Designing an antibody Fv against translation initiation factor IF-1

How can an antibody cover exposed hydrophobic side chains while accommodating the charged and polar groups among them? That is the problem posed by this patch of strands and loops on translation initiation factor IF-1 from Petrotoga mobilis.

Target sequence: MAKKDVVVMQGYIIEALPNANFKVKLDNGHEILAHISGRMRKNFIKILPGDRVTVEVSVYDLNKGRIVKREKVNKD

Starting Fv: VH: EVQLVQSGAEVKKPGASVKVSCKASGYTLTNYAMHWVRQAPGQGLEWIGGILPLFDYPIYRRKFQGRVTMTADTSTSTVYMELSSLRSEDTAVYYCARLLPDGKMYWGQGTLVTVSS VL: DVQVTQSPSSLSASVGDRVTITCRSSQSIEKFFGYILFSWYLHKPGKAPQLLIYEASSRASGVPDRFSGSGSGTDFTLTISSLQPEDFATYYCMQRYNLQATFGQGTKVEIK

A model of the two together, with the target as the first chain:
Amino acid sequence: MAKKDVVVMQGYIIEALPNANFKVKLDNGHEILAHISGRMRKNFIKILPGDRVTVEVSVYDLNKGRIVKREKVNKD
Amino acid sequence: EVQLVQSGAEVKKPGASVKVSCKASGYTLTNYAMHWVRQAPGQGLEWIGGILPLFDYPIYRRKFQGRVTMTADTSTSTVYMELSSLRSEDTAVYYCARLLPDGKMYWGQGTLVTVSS
Amino acid sequence: DVQVTQSPSSLSASVGDRVTITCRSSQSIEKFFGYILFSWYLHKPGKAPQLLIYEASSRASGVPDRFSGSGSGTDFTLTISSLQPEDFATYYCMQRYNLQATFGQGTKVEIK
């Protein structure tokens, strides 16, 4: 759902990239480049390949997103 | 090469509906939003709405809410705009446009819709 | 809906003149994913609109130095420091917000 210029999706971290960027595979099968949110950075949240995340995808560049939550490790 | 090819001109009576198609080639339809913009004679550019094909989510300017429907068929790389309850003020050239993140636009050739009695 | 008011609607000017066009948005513009979603376009009959300025103040590739953009919040300005013969055209600002791509009404710049 597009709201405040983002669509909220879930997905998995495929690969960690420089400068706190990540390649994420969304649940709809699409891959995007995402950075961690300022709040997560301030709280020192660590994200690793395989983690399940919630991502805000930009409606203006559908290849970019912002990771806003790391889901708890009780799935898979 | 990016190309947007629109359906042909239409003449309609007030109260009717029109459905304009926009076939995209040269890129993957689901990677970008597709927008619809019109230009009435002697007027500026007016954004009508857009669609996010990746998420199947249309977005409309409030003025058109309830009269416009935008859809995408990713299997044919085609986007549609249907405008109902047509008025003479809806006479315009209707364009589909792909809008890149930096603001660059790729435009279809335009579809003249004439609403007259 | 976002409303964008562009002024003037038309102007007459001579080659070499300084031209200033303004847009005011009903919605304050803030950075989004590091972007300022405000841009200026040049539009000539029979051609697609050409991007001049993106992110309020950055010139697009190939755009001459005489074009500059400024502004923040709700008020934005396009300046042409010394008008050239090829600059007689219609200019539009455009803001993207809340999934909308809202154009100003346009400013037709005509030769005096």

All structures and effects on binding here are computed, not measured. Numbering runs sequentially along each chain, and antibody residues are labelled heavy or light. Each candidate is made from, and compared with, the incumbent, the best design so far.

1. Problem: Light Phe33, in CDR-L1, lies against target Val6, His35, Ser58, Gly65 and Arg66. What does F33A do? Solution: It is predicted to be deleterious, and the incumbent stays. The model cannot place this candidate reliably, so its contacts are unknown, but a methyl group probably cannot cover the surface that the ring spans.

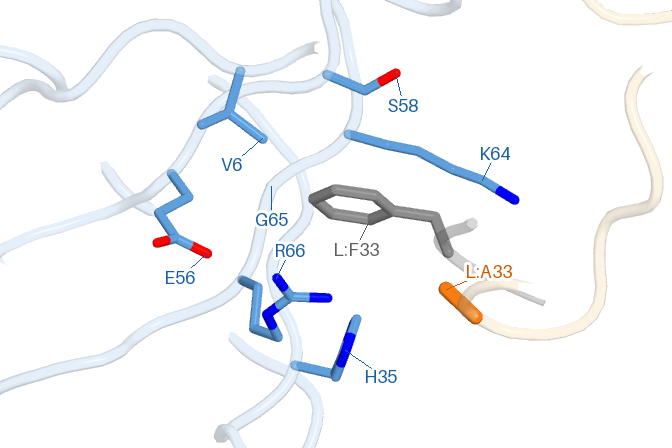
Light F33A, laid onto the incumbent's pose, with the old side chain gray, the new one orange and target residues, including Val6, His35 and Arg66, blue. Only one of the repeated predictions is pictured each time, with dashes for its possible hydrogen bonds; a bond that most other predictions lack is treated as absent in the text.

2. Problem: Light Arg96, in CDR-L3, rests against target Tyr60. How does R96L fare? Solution: The mutation is predicted to be neutral and is not kept. Leucine also meets Tyr60, suggesting that this contact needs no charge. Nearby, heavy Pro101 shifts from target Asp61 to Tyr60, and heavy Asn31 gains a backbone hydrogen bond with target Leu62.

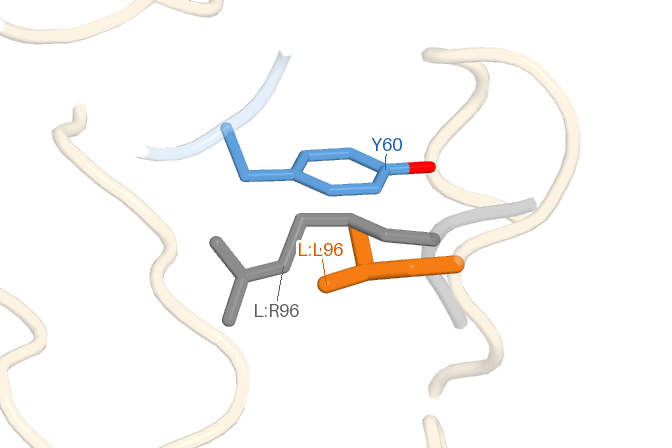
Light R96L beside target Tyr60.

3. Problem: Heavy Leu52, in CDR-H2, touches target Val59 and Leu62. Does moving its branch point with L52I matter? Solution: Predicted affinity is about the same, so leucine stays. Isoleucine reaches the same hydrophobic partners, which seem to accept either shape.

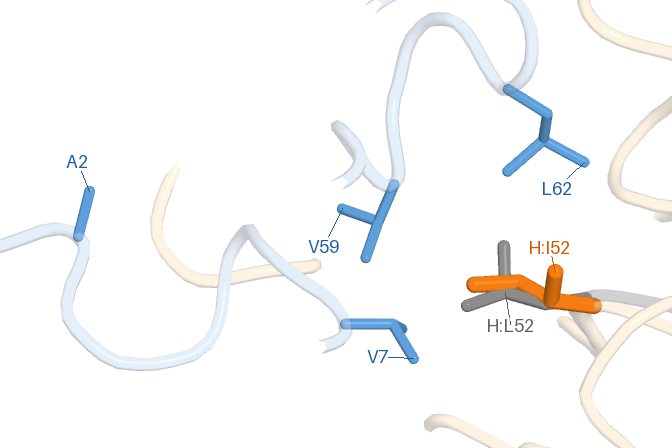
Heavy L52I near target Val7, Val59 and Leu62.

4. Problem: Heavy Pro101, in CDR-H3, sits against target Asp61. What follows from P101L? Solution: The candidate is less likely to bind, by the model, and is set aside. No dependable arrangement of the complex emerges, so contacts cannot explain the loss.

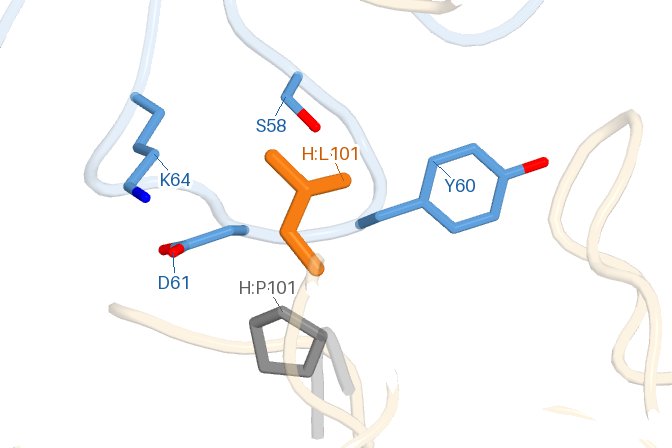
Heavy P101L with target Tyr60, Asp61 and Lys64.

5. Problem: Light Tyr97, in CDR-L3, makes a backbone hydrogen bond to target Tyr60. What is the effect of Y97H? Solution: It is predicted to be neutral, leaving the incumbent in place. Histidine keeps the bond, as is reasonable for an interaction made by the main chain.

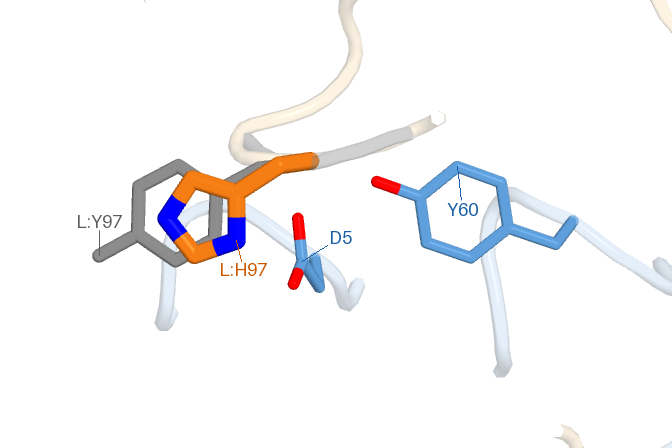
Light Y97H near target Asp5 and Tyr60.

6. Problem: Heavy Leu54, in CDR-H2, contacts target His30 and Leu62. How does the bulkier L54W compare? Solution: The candidate is expected to bind about as well and is not adopted. Tryptophan lies against target Asn28 instead, perhaps trading one modest contact surface for another.

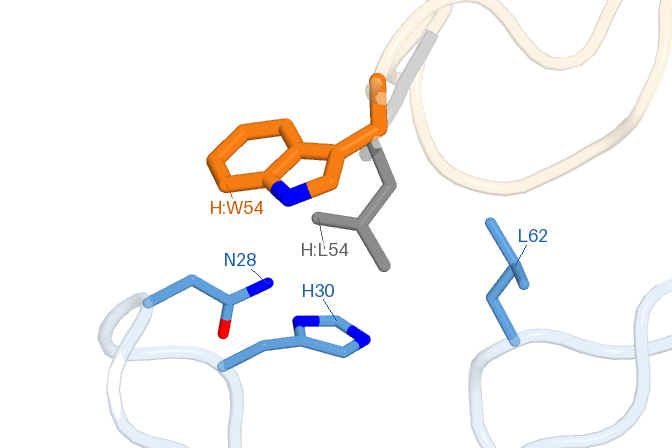
Heavy L54W with target Asn28, His30 and Leu62.

7. Problem: What if heavy Pro101, against target Asp61, takes the mutation P101H? Solution: Predicted affinity is essentially unchanged, and proline stays. Histidine maintains the contact, although heavy Asp102 now approaches the like charge of target Asp61. A polar ring may suit this acidic neighbour better than leucine does.

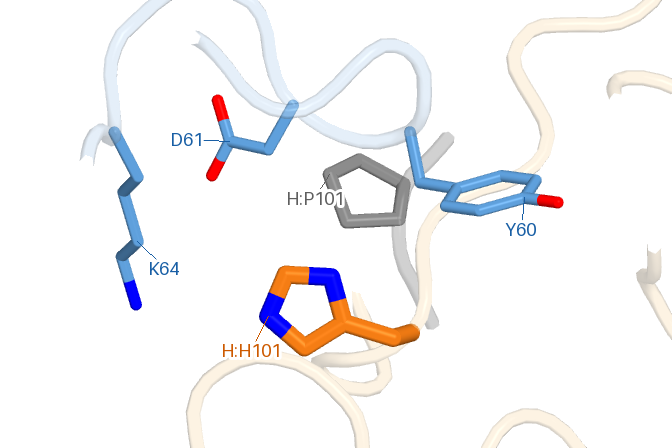
Heavy P101H with target Tyr60, Asp61 and Lys64.

8. Problem: Heavy Ala33, in CDR-H1, only grazes target Leu62. What does enlarging it with A33L do? Solution: The mutation is predicted to be neutral and is not carried forward. Leucine reaches target Tyr60, but a new contact need not bring a net gain.

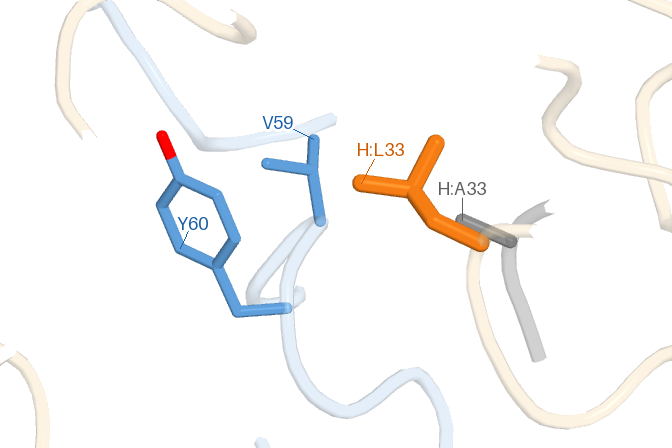
Heavy A33L beside target Val59 and Tyr60.

9. Problem: Light Leu99, in CDR-L3, touches target Val59 and makes backbone hydrogen bonds to Asp5 and Tyr60. What happens with L99G? Solution: Predicted affinity is far higher, and this candidate becomes the incumbent. Glycine retains only the bond to Tyr60, while light Asn98 now lies against target Lys4 and hydrogen bonds to its backbone. Light Tyr97 loses its bond to target Tyr60, and heavy Leu54 its contact with target Leu62. Glycine's small size and backbone freedom may let the loop settle more comfortably.

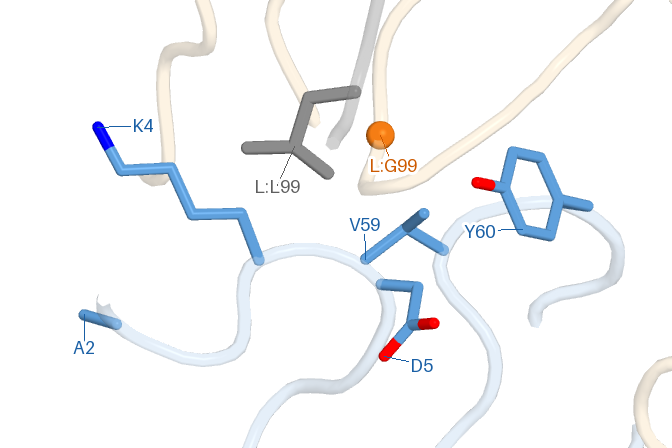
Light L99G among target Lys4, Asp5, Val59 and Tyr60.

10. Problem: Light Arg96 still rests against target Tyr60. How does R96L fare alongside light Gly99? Solution: Here it is predicted to be beneficial, and it joins the incumbent. Leucine keeps the contact, and heavy Leu99 also reaches Tyr60. Heavy Leu54 regains target Leu62, and light Phe33 adds a backbone hydrogen bond to target Lys64. The glycine may allow a snugger hydrophobic enclosure of the tyrosine, which would explain why the same mutation is neutral without it.

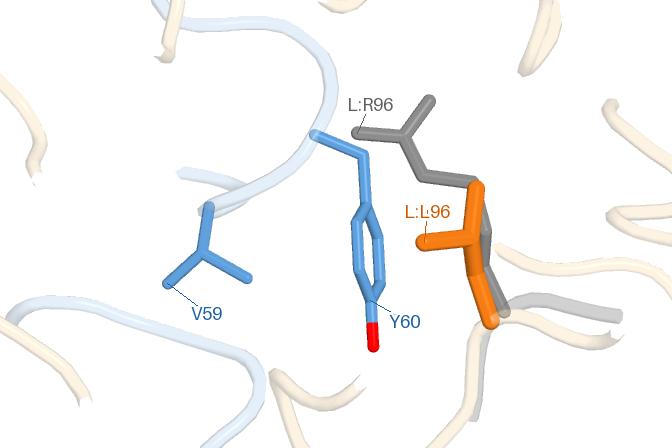
Light R96L with target Val59 and Tyr60.

11. Problem: Light Phe33 now covers target His35, Ser58, Lys64, Gly65 and Arg66, with a backbone hydrogen bond to Lys64. What does F33L do? Solution: The candidate is expected to be a far weaker binder and is dropped. Leucine merely brushes Ser58, and light Asn98 loses its bond to target Lys4. Together with the alanine result, this suggests that the patch needs a broad, flat ring and that hydrophobicity alone is insufficient.

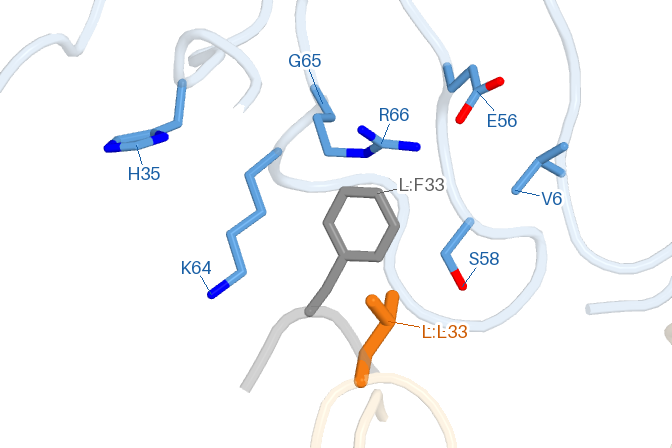
Light F33L with target His35, Ser58, Lys64, Gly65 and Arg66.

12. Problem: In the incumbent, light Tyr97 again has its backbone bond to target Tyr60. What comes of removing the side chain with Y97G? Solution: Predicted affinity is about level, so tyrosine stays. The bond survives, and changes elsewhere may cancel out: heavy Pro101, for example, gains contact with target Tyr60 as heavy Leu99 loses it.

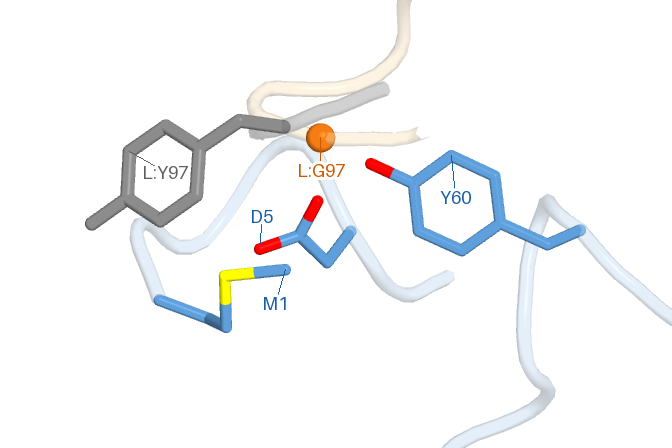
Light Y97G near target Met1, Asp5 and Tyr60.

13. Problem: Light Gln100, in CDR-L3, has only glancing contact with target Tyr60. Does Q100I make a difference? Solution: It is predicted to be deleterious and is rejected. Isoleucine is just as peripheral, but light Phe33 loses its backbone bond to target Lys64. The neutral Y97G loses that bond too, so the cause remains unclear.

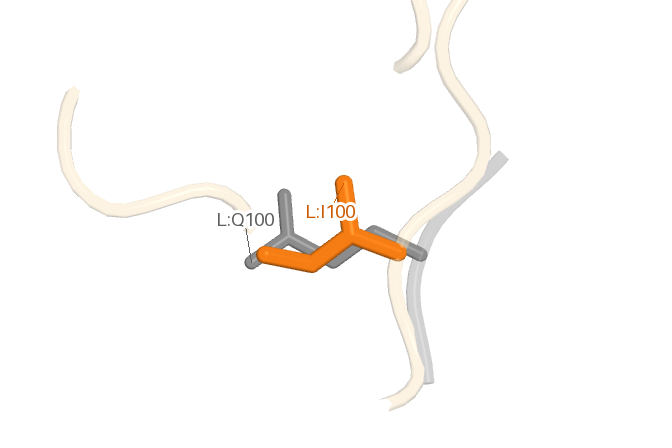
Light Q100I, with no target residue close enough to be drawn.

14. Problem: What about Y97A at light Tyr97, whose backbone bonds to target Tyr60? Solution: By the model, the candidate is about as likely to bind, and the incumbent stands. Alanine preserves the bond, while light Asn98 loses its hydrogen bond to target Lys4 at no evident cost.

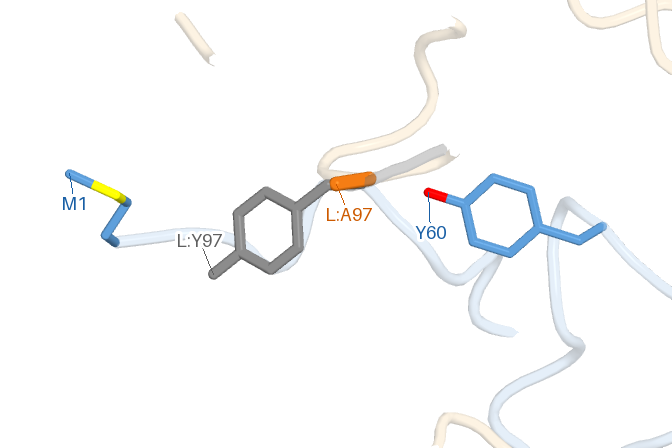
Light Y97A near target Met1 and Tyr60.

15. Problem: Heavy Ala33 now skims target Val59 and Leu62. How does A33L behave in this incumbent? Solution: Predicted affinity is far lower, so alanine stays. Leucine again reaches target Tyr60, but heavy Phe55, Tyr57 and Ile59 lose their respective contacts with target Val57, Val7 and Val59. With light R96L/L99G in place, the previously tolerated bulk may crowd Tyr60 and lever CDR-H2 off the valines.

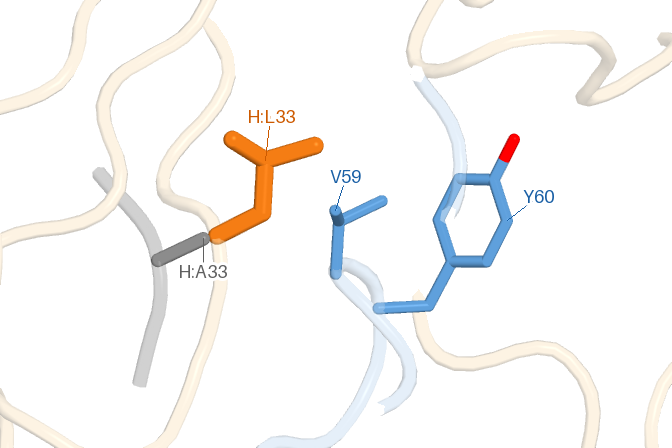
Heavy A33L beside target Val59 and Tyr60.

16. Problem: Heavy Thr30, in CDR-H1, scarcely reaches target Leu62. What does T30P bring? Solution: The candidate is expected to be a weaker binder and is not kept. Proline makes equally little contact, and heavy Ile59 leaves target Val59. Its constrained backbone may disturb the neighbouring loops.

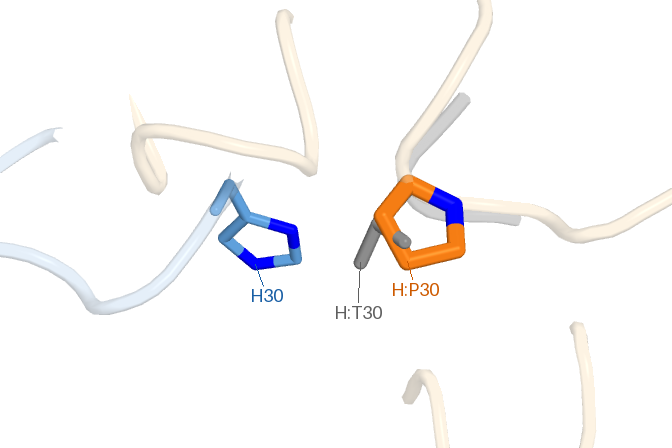
Heavy T30P near target His30.

17. Problem: Light Leu37, in CDR-L1, lies against target Tyr60. How does L37Y compare? Solution: Predicted affinity is higher, making this the incumbent. Tyrosine has the same partner, so the contacts alone do not explain the gain, though its ring may offer Tyr60 a broader surface.

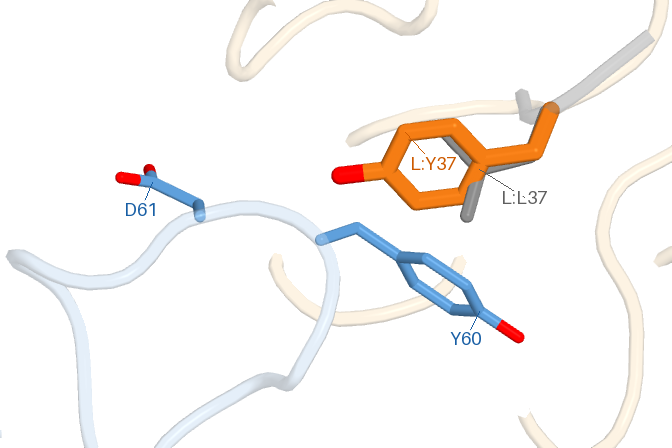
Light L37Y with target Tyr60 and Asp61.

18. Problem: Light Tyr97 still bonds through its backbone to target Tyr60. What does Y97G do with light Tyr37 present? Solution: It is predicted to be neutral and is not adopted. The bond persists, again suggesting that this side chain contributes little.

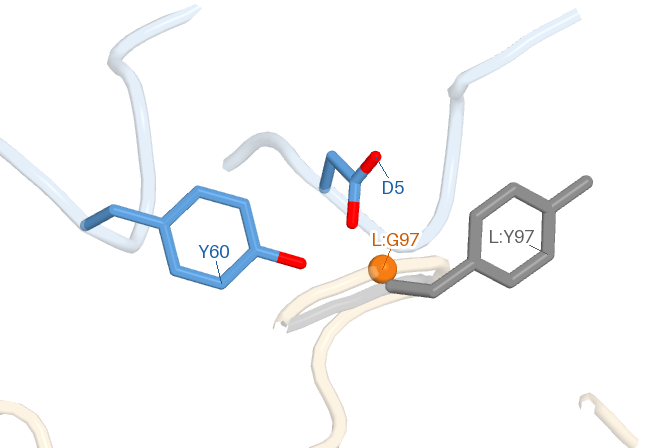
Light Y97G near target Asp5 and Tyr60.

The best design overall carries light L37Y/R96L/L99G and an unchanged heavy chain. Its interface is confidently modelled, and it is expected to be a far stronger binder than the start.

Final Fv: VH: EVQLVQSGAEVKKPGASVKVSCKASGYTLTNYAMHWVRQAPGQGLEWIGGILPLFDYPIYRRKFQGRVTMTADTSTSTVYMELSSLRSEDTAVYYCARLLPDGKMYWGQGTLVTVSS VL: DVQVTQSPSSLSASVGDRVTITCRSSQSIEKFFGYIYFSWYLHKPGKAPQLLIYEASSRASGVPDRFSGSGSGTDFTLTISSLQPEDFATYYCMQLYNGQATFGQGTKVEIK

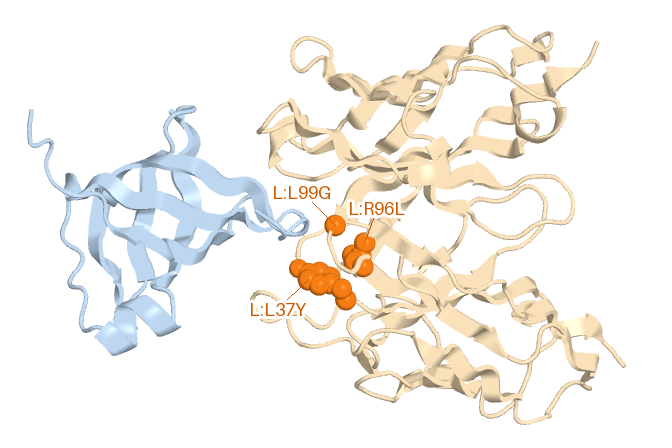
The whole final complex, with the target pale blue, the binder pale orange and the side chains that differ from the start as orange spheres.

What, then, does IF-1 want from a binder? The predictions favor enclosing target Tyr60 with aromatic and aliphatic side chains: light Phe32, Tyr37 and Leu96, together with heavy Leu99. The backbone of light residues 97 to 99 supplies hydrogen bonds to the same tyrosine. Glycine is strongly favored over leucine at light 99, and leucine at light 96 shows its predicted benefit only with that glycine present. Light 97 tolerates every side chain tried.

Around this centre, the predictions favor phenylalanine at light 33, spread across target His35, Ser58 and Lys64 to Arg66. They also favor keeping heavy Leu52, Phe55, Tyr57 and Ile59 against the hydrophobic patch that includes target Val7, Met9, Val57, Val59 and Leu62. Beside target Asp61, heavy 101 accepts proline or histidine.

The models discourage shrinking light Phe33, placing leucine at heavy 101, and enlarging heavy Ala33 once light R96L/L99G is present. They also disfavor proline at heavy 30 and isoleucine at light 100, so even a position that hardly meets the target is not necessarily free to vary.